# Shaping an antibody Fv against ribonuclease VapC24

The starting design is an antibody Fv that sits across a helical face of VapC24, a ribonuclease from Mycobacterium tuberculosis, and reaches a neighboring loop and the C-terminal tail.

Starting design: VH: QVQLQESGPGLVKPSETLSLTCTVSGFSVSDYAWHWVRQAPGKGLEWLGVITFNGITFYNTPFTSRLTISVDTSKNQFSLKLSSVTAADTAVYYCARLPIYSDTHWGQGTLVTVSS VL: EIVLTQSPDFQSVTPKEKVTITCRASQSVNSRLHWYQQKPDQSPKLLIKHASTLESGIPSRFSGSGSGTDFTLTINSLEAEDAATYYCQQLYSLPYTFGQGTKLEIK

Target: MLSIDTNILLYAQNRDCPEHDAAAAFLVECAGRADVAVCELVLMELYQLLRNPTVVTRPLEGPEAAEVCQTFRRNRRWALLENAPVMNEVWVLAATPRIARRRLFDARLALTLRHHGVDEFATRNINGFTDFGFSRVWDPITSDG

Backbone model:
Amino acid sequence: MLSIDTNILLYAQNRDCPEHDAAAAFLVECAGRADVAVCELVLMELYQLLRNPTVVTRPLEGPEAAEVCQTFRRNRRWALLENAPVMNEVWVLAATPRIARRRLFDARLALTLRHHGVDEFATRNINGFTDFGFSRVWDPITSDG
Amino acid sequence: QVQLQESGPGLVKPSETLSLTCTVSGFSVSDYAWHWVRQAPGKGLEWLGVITFNGITFYNTPFTSRLTISVDTSKNQFSLKLSSVTAADTAVYYCARLPIYSDTHWGQGTLVTVSS
Amino acid sequence: EIVLTQSPDFQSVTPKEKVTITCRASQSVNSRLHWYQQKPDQSPKLLIKHASTLESGIPSRFSGSGSGTDFTLTINSLEAEDAATYYCQQLYSLPYTFGQGTKLEIK
């Protein structure tokens, strides 16, 4: 089962970035698959980034950003994943010496996805996700997967 | 087996709207992304646009102001409308499914002539 | 947008000869490239998918190779029925684009 990171979904929605056309083509390909899952954690982050003027040149208003997220939630072929009881493991990881501050958010997402049986993950941030037992982590912009 | 079939008028007057429908059998139109491609007589293939399972469209740059792609789930069809046509829009029009890792599916094509 | 340039534009060939057609992309498309055959009054027929995978039902005399920006379609022993126009298509980035085509004729 494949899942897709926020950065790919953001690029597919943001026509103002150079990655848009390739990310959109990857999303078009994923539309033909029945083994895709999207996590509510990813959609919550997508909503915030679409509204953030420091991230996107043309930020969306609340109703518009919510509708973008809802279009993924309405996909009957894709699994919609909720949270998972992984926070004890996240806090153990948080005690790692010199851990980057944002690593915890990546860890929570990765552990949630693994809990739901996701084993393949498409992301721009390969290094952030390689240590969580995915069978494959790849950047669909730079590789065939 | 997936089959695609274009239908619509073969003759359209200049400045009017070209309207075509693709009937899908073997798959649900709601489950995939669907493409339109055209070919002017004696010329190469030109990709026009796509509609995704969630209704998001992407149109090739020259067509963004004139092209509309839509889905009718009740008829298992998707459609093309191209407004303000000229003789340059005379072409064979194909509907298609264009995956990267499996077979592609193409309609037989329909010639649309733009003429007075 | 990604421009695909095919070479040659035209080639007149003798049956049984080896034919090589190239497709060069203006930027990397990884291996997300298809090869099609099109005969007059027909829709495109997929020959090679994903740069090098022969489509089911296509004769083994057809092969594809390459990745990134440089791709090749090879016909090892040309048959008379192979007279057609050949197109490459990239599926890496929207808008999808096609090469300008290569017309093969029989001498």
């Amino acid at each position: 089962m494949l899942s897709i990171d926020t950065n790919i979904l953001l690029y597919a929605q943001n026509r103002d970035c150079p990655e848009h056309d390739a990310a959109a083509a990857f999303l078009v390909e994923c539309a033909g698959r029945a083994d895709v899952a999207v996590c509510e954690l990813v959609l919550m982050e997508l909503y915030q980034l679409l509204r953030n003027p420091t991230v996107v040149t043309r930020p969306l208003e609340g109703p518009e950003a919510a509708e973008v997220c809802q279009t993924f939630r309405r996909n009957r072929r894709w699994a919609l994943l909720e949270n998972a009881p992984v926070m004890n493991e996240v806090w153990v990881l948080a005690a790692t010496p010199r851990i980057a501050r944002r690593r915890l958010f990546d860890a929570r997402l990765a552990l949630t996805l693994r809990h739901h049986g996701v084993d393949e993950f498409a992301t721009r941030n390969i290094n952030g996700f390689t240590d969580f037992g995915f069978s494959r982590v790849w950047d669909p912009i730079t590789s065939d997967g | 087996q997936v089959q695609l079939q274009e239908s619509g008028p073969g003759l359209v007057k200049p400045s009017e709207t070209l309207s075509l429908t693709c009937t899908v059998s073997g798959f649900s139109v709601s489950d995939y992304a669907w493409h339109w491609v055209r070919q002017a007589p004696g010329k190469g293939l030109e990709w026009l646009g796509v509609i995704t399972f969630n209704g998001i469209t992407f149109y090739n740059t020259p067509f963004t102001s004139r092209l509309t792609i839509s889905v009718d789930t009740s008829k298992n069809q998707f459609s093309l409308k191209l407004s303000s046509v000229t003789a340059a829009d005379t072409a064979v029009y194909y509907c298609a499914r264009l995956p990267i890792y499996s077979d592609t599916h193409w309609g037989q094509g329909t010639l649309v002539t733009v003429s007075s | 947008e990604i421009v695909l340039t095919q070479s040659p534009d035209f080639q007149s060939v003798t049956p049984k000869e080896k034919v090589t057609i190239t497709c060069r992309a203006s930027q990397s498309v990884n291996s997300r490239l298809h090869w099609y055959q099109q005969k007059p009054d027909q829709s495109p027929k997929l020959l090679i998918k994903h740069a090098s995978t022969l489509e089911s039902g296509i004769p083994s005399r057809f092969s594809g190779s390459g990745s990134g920006t440089d791709f090749t379609l090879t016909i090892n022993s040309l048959e008379a029925e192979d007279a057609a126009t050949y197109y490459c298509q990239q599926l890496y980035s929207l808008p999808y684009t096609f090469g300008q085509g290569t017309k093969l004729e029989i001498k």

Binder residues carry H: (heavy chain) or L: (light chain), target residues have no prefix, and numbering is sequential along each chain. CDR-H2, CDR-H3 and CDR-L3 cover the target's helical stretch from H20 to A31, CDR-H1 meets R77, and CDR-L1 holds the tail around D144.

All complexes here are models, and the binding outcomes drawn from them are predictions, not measurements. Each design adds one mutation to the baseline, the best design so far.

## 1. L:Y92F

In CDR-L3, L:Y92 rests on A22 and hydrogen-bonds to the I141 backbone. What happens without its hydroxyl?

The design is inferior by the score. Phenylalanine only grazes the target, and L:R32 loses its backbone bonds to P140 and S143. The hydroxyl probably helps position the tail.

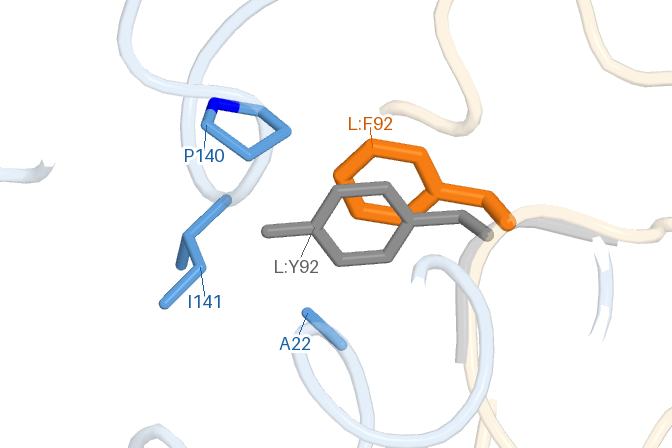
L:Y92F beside A22, P140 and I141, with the old side chain gray, the new one orange and target residues blue. Dashes in these pictures mark polar contacts in a single prediction; only those that persist from model to model count as bonds in the text.

## 2. H:I56F

H:I56 in CDR-H2 just brushes Q13. How does phenylalanine fare?

It is predicted to strengthen binding and joins the baseline. The ring finds no steady partner in this model, so the contacts leave the gain unexplained.

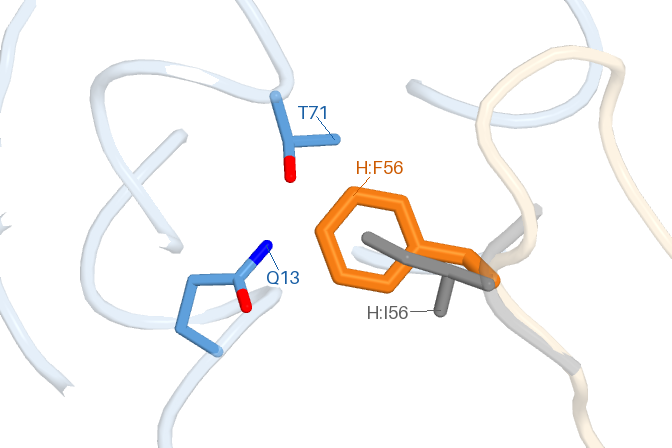
H:I56F near Q13 and T71.

## 3. H:S30E

H:S30 in CDR-H1 scarcely reaches R76. What does a negative charge do here?

The score is essentially unchanged, and the baseline stays. Glutamate forms a salt bridge with R76, but the cost of shedding water may cancel the attraction.

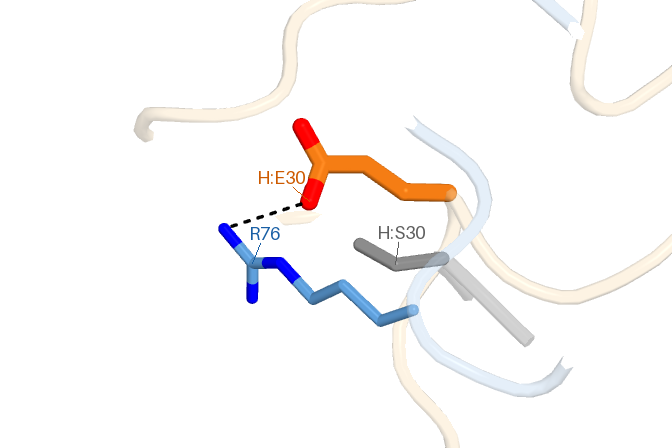
H:S30E next to R76.

## 4. H:F53A

H:F53 in CDR-H2 lies against N75. What follows from trimming it to alanine?

This design is superior by the score and becomes the baseline. Alanine only skims A31 and N75, but H:N54 now meets N75 and H:F56 settles against L27 and F72. Removing one ring may let the other reach hydrophobic surface.

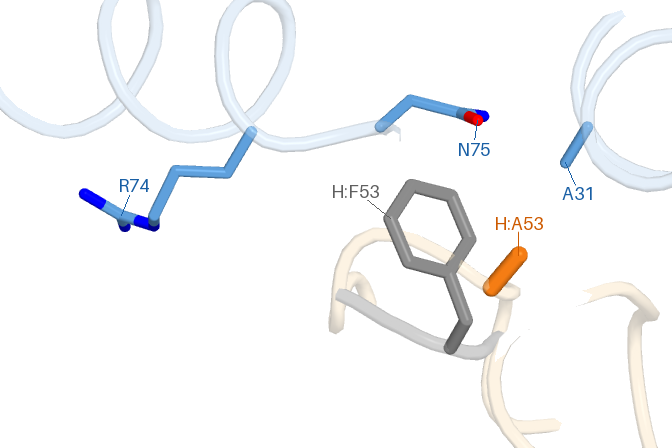
H:F53A with A31, R74 and N75.

## 5. L:L94M

L:L94 in CDR-L3 covers A24 and A25 and shares a backbone hydrogen bond with D21. How does methionine compare?

Predicted binding weakens, so leucine stays. Methionine keeps those contacts and reaches V28, which H:T52 stops touching. The longer chain may disturb the heavy chain's fit.

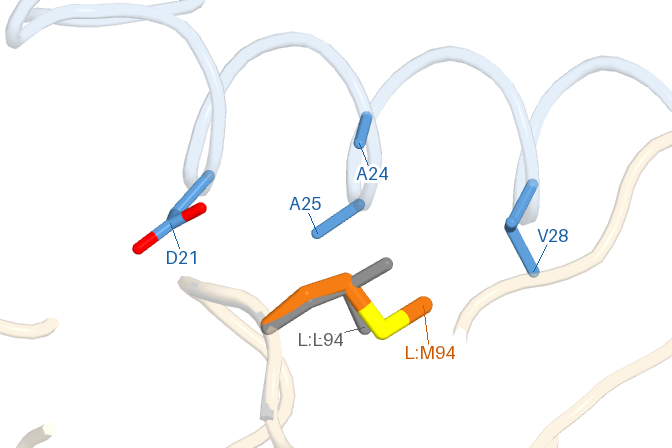
L:L94M with D21, A24, A25 and V28.

## 6. H:D31Q

In CDR-H1, H:D31 forms a salt bridge with R76, leans on R77 and bonds to it through its own backbone. What does neutral glutamine do?

The mutation is predicted to weaken binding and is dropped. Glutamine keeps the R77 contacts but loses the salt bridge, suggesting that the charge matters.

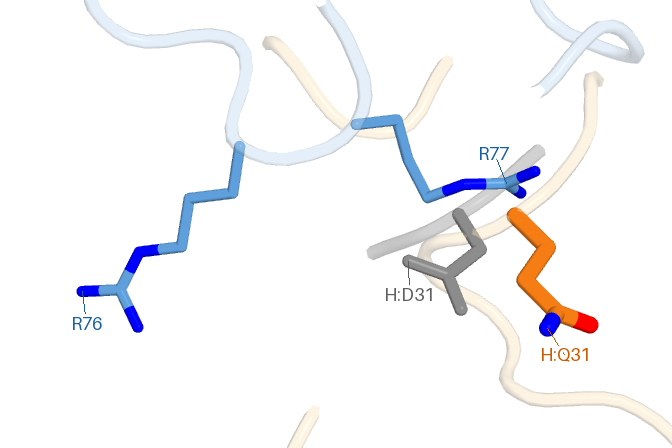
H:D31Q beside R76 and R77.

## 7. H:N54G

H:N54 in CDR-H2 touches T71 and N75. What if its side chain is removed?

The result is superior by the score and is carried forward. Glycine makes only glancing contact with T71, R74 and N75. Its backbone freedom may relax the loop, though no new contact accounts for the gain.

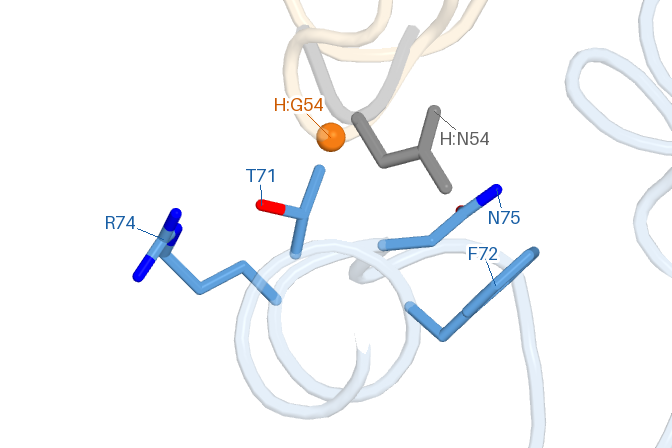
H:N54G near T71, F72, R74 and N75.

## 8. H:P99Y

H:P99 in CDR-H3 hardly contacts E29. What does tyrosine change?

Predicted binding is about the same, and proline stays. Tyrosine lies against E29, A31 and G32 and bonds to the G32 backbone. Losses elsewhere, including the bond from H:Y32 to R77, may offset this.

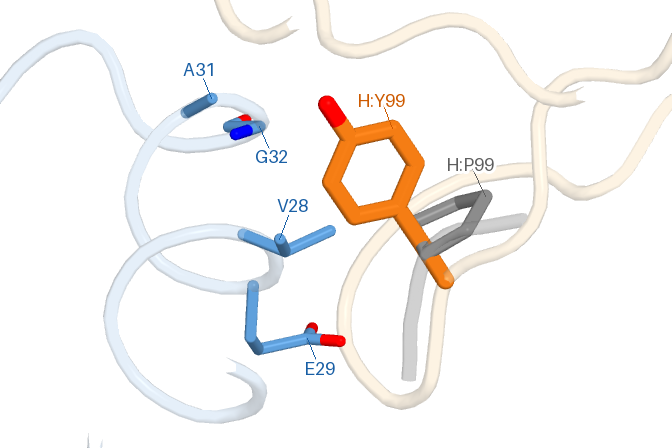
H:P99Y with V28, E29, A31 and G32.

## 9. L:R32Y

L:R32 in CDR-L1 bonds to the backbones of P140 and S143 and forms a salt bridge with D144. How does tyrosine perform in its place?

By the score it is far inferior. Tyrosine hydrogen-bonds to D144 and the G145 backbone, but the arginine's network is gone, and CDR-H1 loses polar contacts with R76. The acidic tail seems to need a positive group that donates several hydrogen bonds.

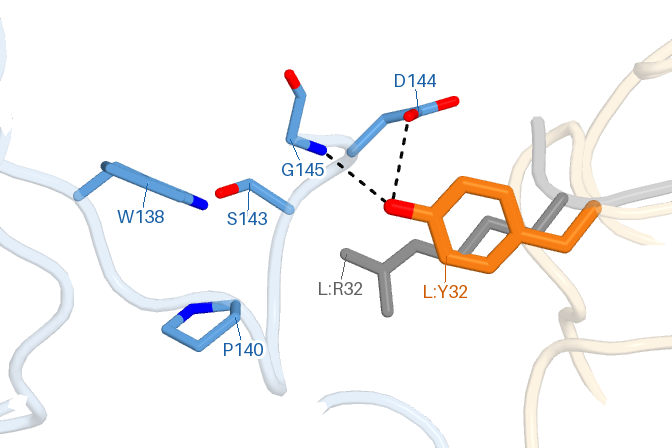
L:R32Y with P140, S143, D144 and G145.

## 10. H:S30Q

In the current baseline, H:S30 rests against R76. What comes of a longer, neutral side chain?

The score hardly moves, and serine is kept. Glutamine adds a hydrogen bond to R76, perhaps worth little more than the bonds to water it replaces.

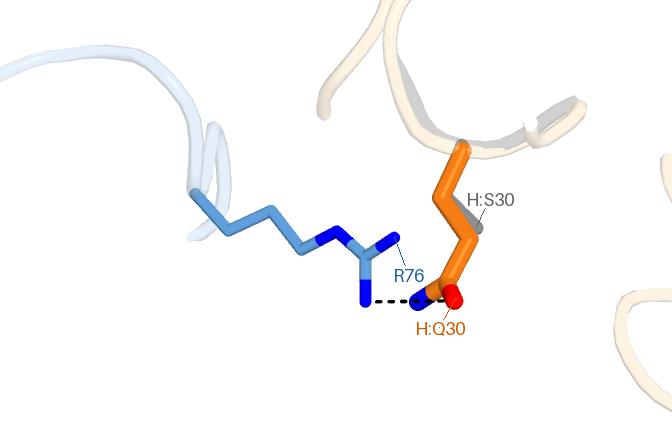
H:S30Q next to R76.

## 11. H:S30K

What if the same serine, still touching R76, becomes a positive lysine?

This design is also about level with the baseline, which stands. Lysine lies against R76 despite their like charges. With acidic, neutral and basic replacements all tolerated, the position appears to contribute little.

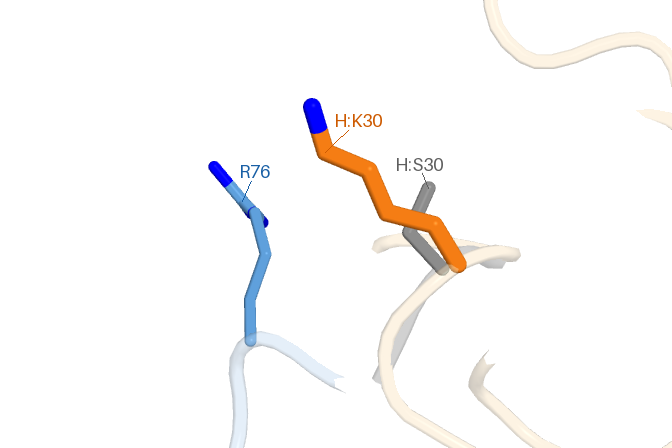
H:S30K next to R76.

## 12. L:N30L

L:N30 in CDR-L1 contacts S143 and D144. How does leucine, similar in size but nonpolar, fare?

It is predicted to strengthen binding slightly and enters the baseline. Leucine extends the contact to T142, although L:S31 and L:H50 give up some contact with D144. Broader coverage of the tail may narrowly outweigh that cost.

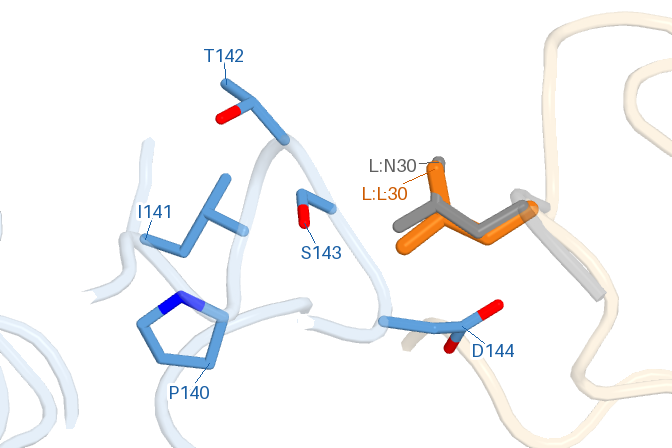
L:N30L beside T142, S143 and D144.

## 13. L:L94Y

L:L94 still covers A24 and A25, its backbone bonded to D21. What does an aromatic ring do there?

The design is inferior by the score and is set aside. Tyrosine reaches V28, as methionine does, while CDR-H1 loses hydrogen bonds to R77 and gains a salt bridge to it. Both longer replacements probably shift how the heavy chain sits.

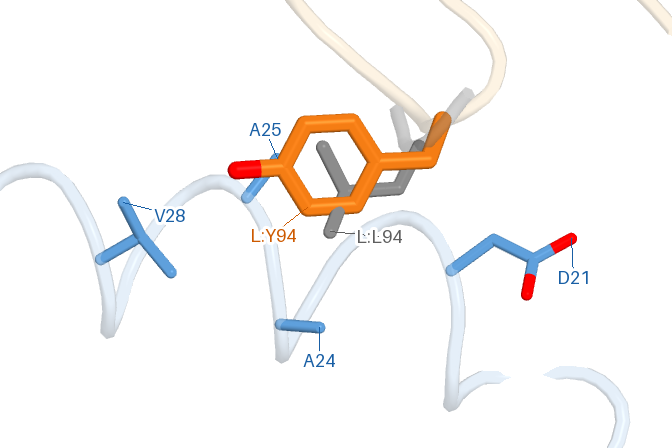
L:L94Y with D21, A24, A25 and V28.

## 14. H:Y101R

H:Y101 in CDR-H3 lies against E29. What happens when arginine faces this acid?

Predicted binding shows no clear change, so tyrosine remains. Arginine only brushes E29 and D144 and forms no salt bridge. The original ring contact apparently matters little.

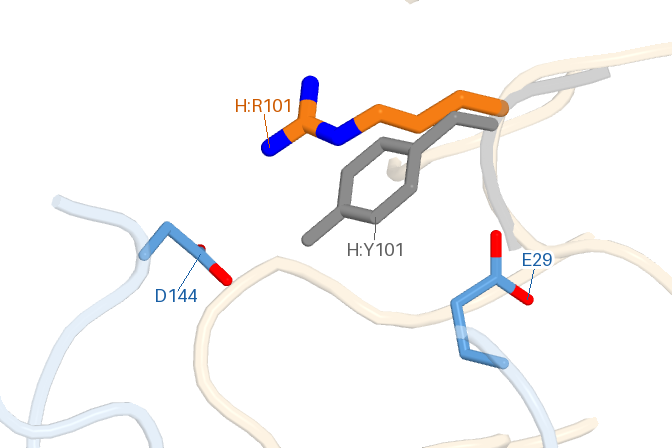
H:Y101R near E29 and D144.

## 15. H:D31F

H:D31 still pairs with R76 and holds R77. How does phenylalanine compare?

It is predicted to weaken binding, and aspartate stays. The ring touches G32, R33, A34 and R77, but the R76 salt bridge and the backbone bond to R77 disappear. As with glutamine, losing the charge is the likely cost.

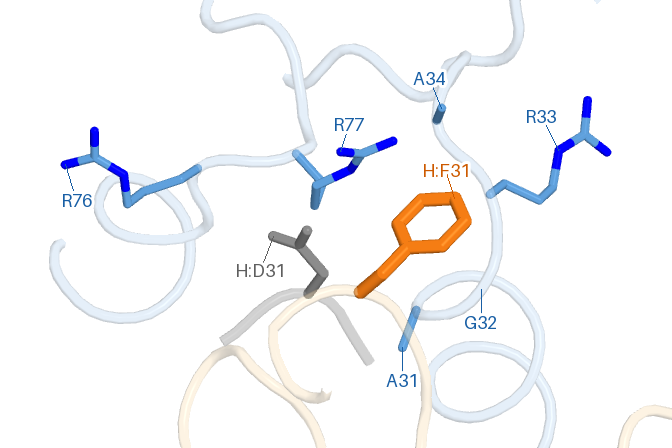
H:D31F with G32, R33, A34, R76 and R77.

## 16. H:F56M

H:F56 now nestles among Q13, L27, V68, T71 and F72. What does flexible methionine do in this spot?

The design is slightly inferior by the score, so phenylalanine is retained. Methionine keeps Q13, T71 and F72 but misses L27 and V68. The broad ring probably fills this patch better than an aliphatic chain.

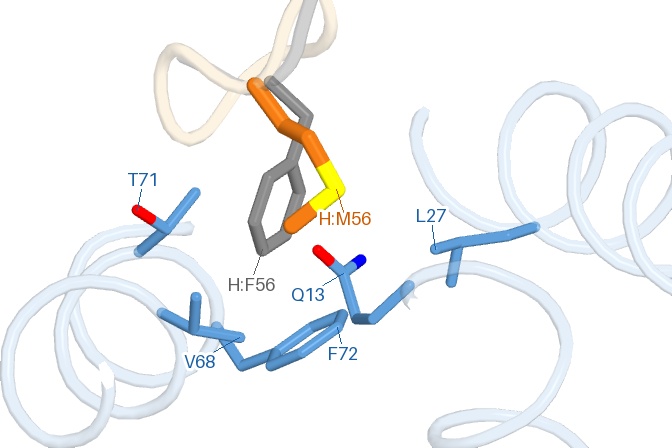
H:F56M among Q13, L27, V68, T71 and F72.

## The resulting design and what VapC24 favors

The best design overall carries H:F53A/H:N54G/H:I56F/L:N30L. It is far superior to the start by the score, and its interface is modeled with confidence.

Final design: VH: QVQLQESGPGLVKPSETLSLTCTVSGFSVSDYAWHWVRQAPGKGLEWLGVITAGGFTFYNTPFTSRLTISVDTSKNQFSLKLSSVTAADTAVYYCARLPIYSDTHWGQGTLVTVSS VL: EIVLTQSPDFQSVTPKEKVTITCRASQSVLSRLHWYQQKPDQSPKLLIKHASTLESGIPSRFSGSGSGTDFTLTINSLEAEDAATYYCQQLYSLPYTFGQGTKLEIK

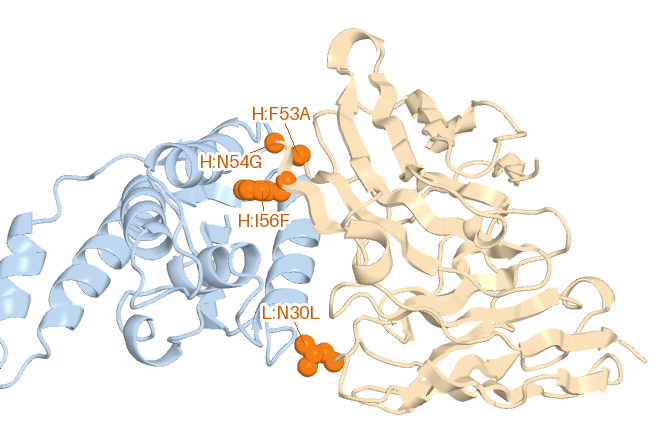
The whole final complex, with the target pale blue, the binder pale orange and side chains that differ from the start as orange spheres.

The predictions favor a hydrophobic center flanked by charged anchors. One anchor is aspartate at H:31, facing R76 and R77. The other is arginine at L:32, gripping D144 and the tail's backbone, supported by the hydroxyl of L:Y92 and, modestly, by leucine at L:30.

In the center, the models prefer phenylalanine at H:56 against L27, V68 and F72, small residues at H:53 and H:54, and leucine at L:94 over A24 and A25.

They disfavor neutralizing either anchor, removing the L:Y92 hydroxyl or lengthening L:94. The substitutions tried at H:30, H:99 and H:101 bring no clear predicted gain, so a new contact should be judged together with what it displaces.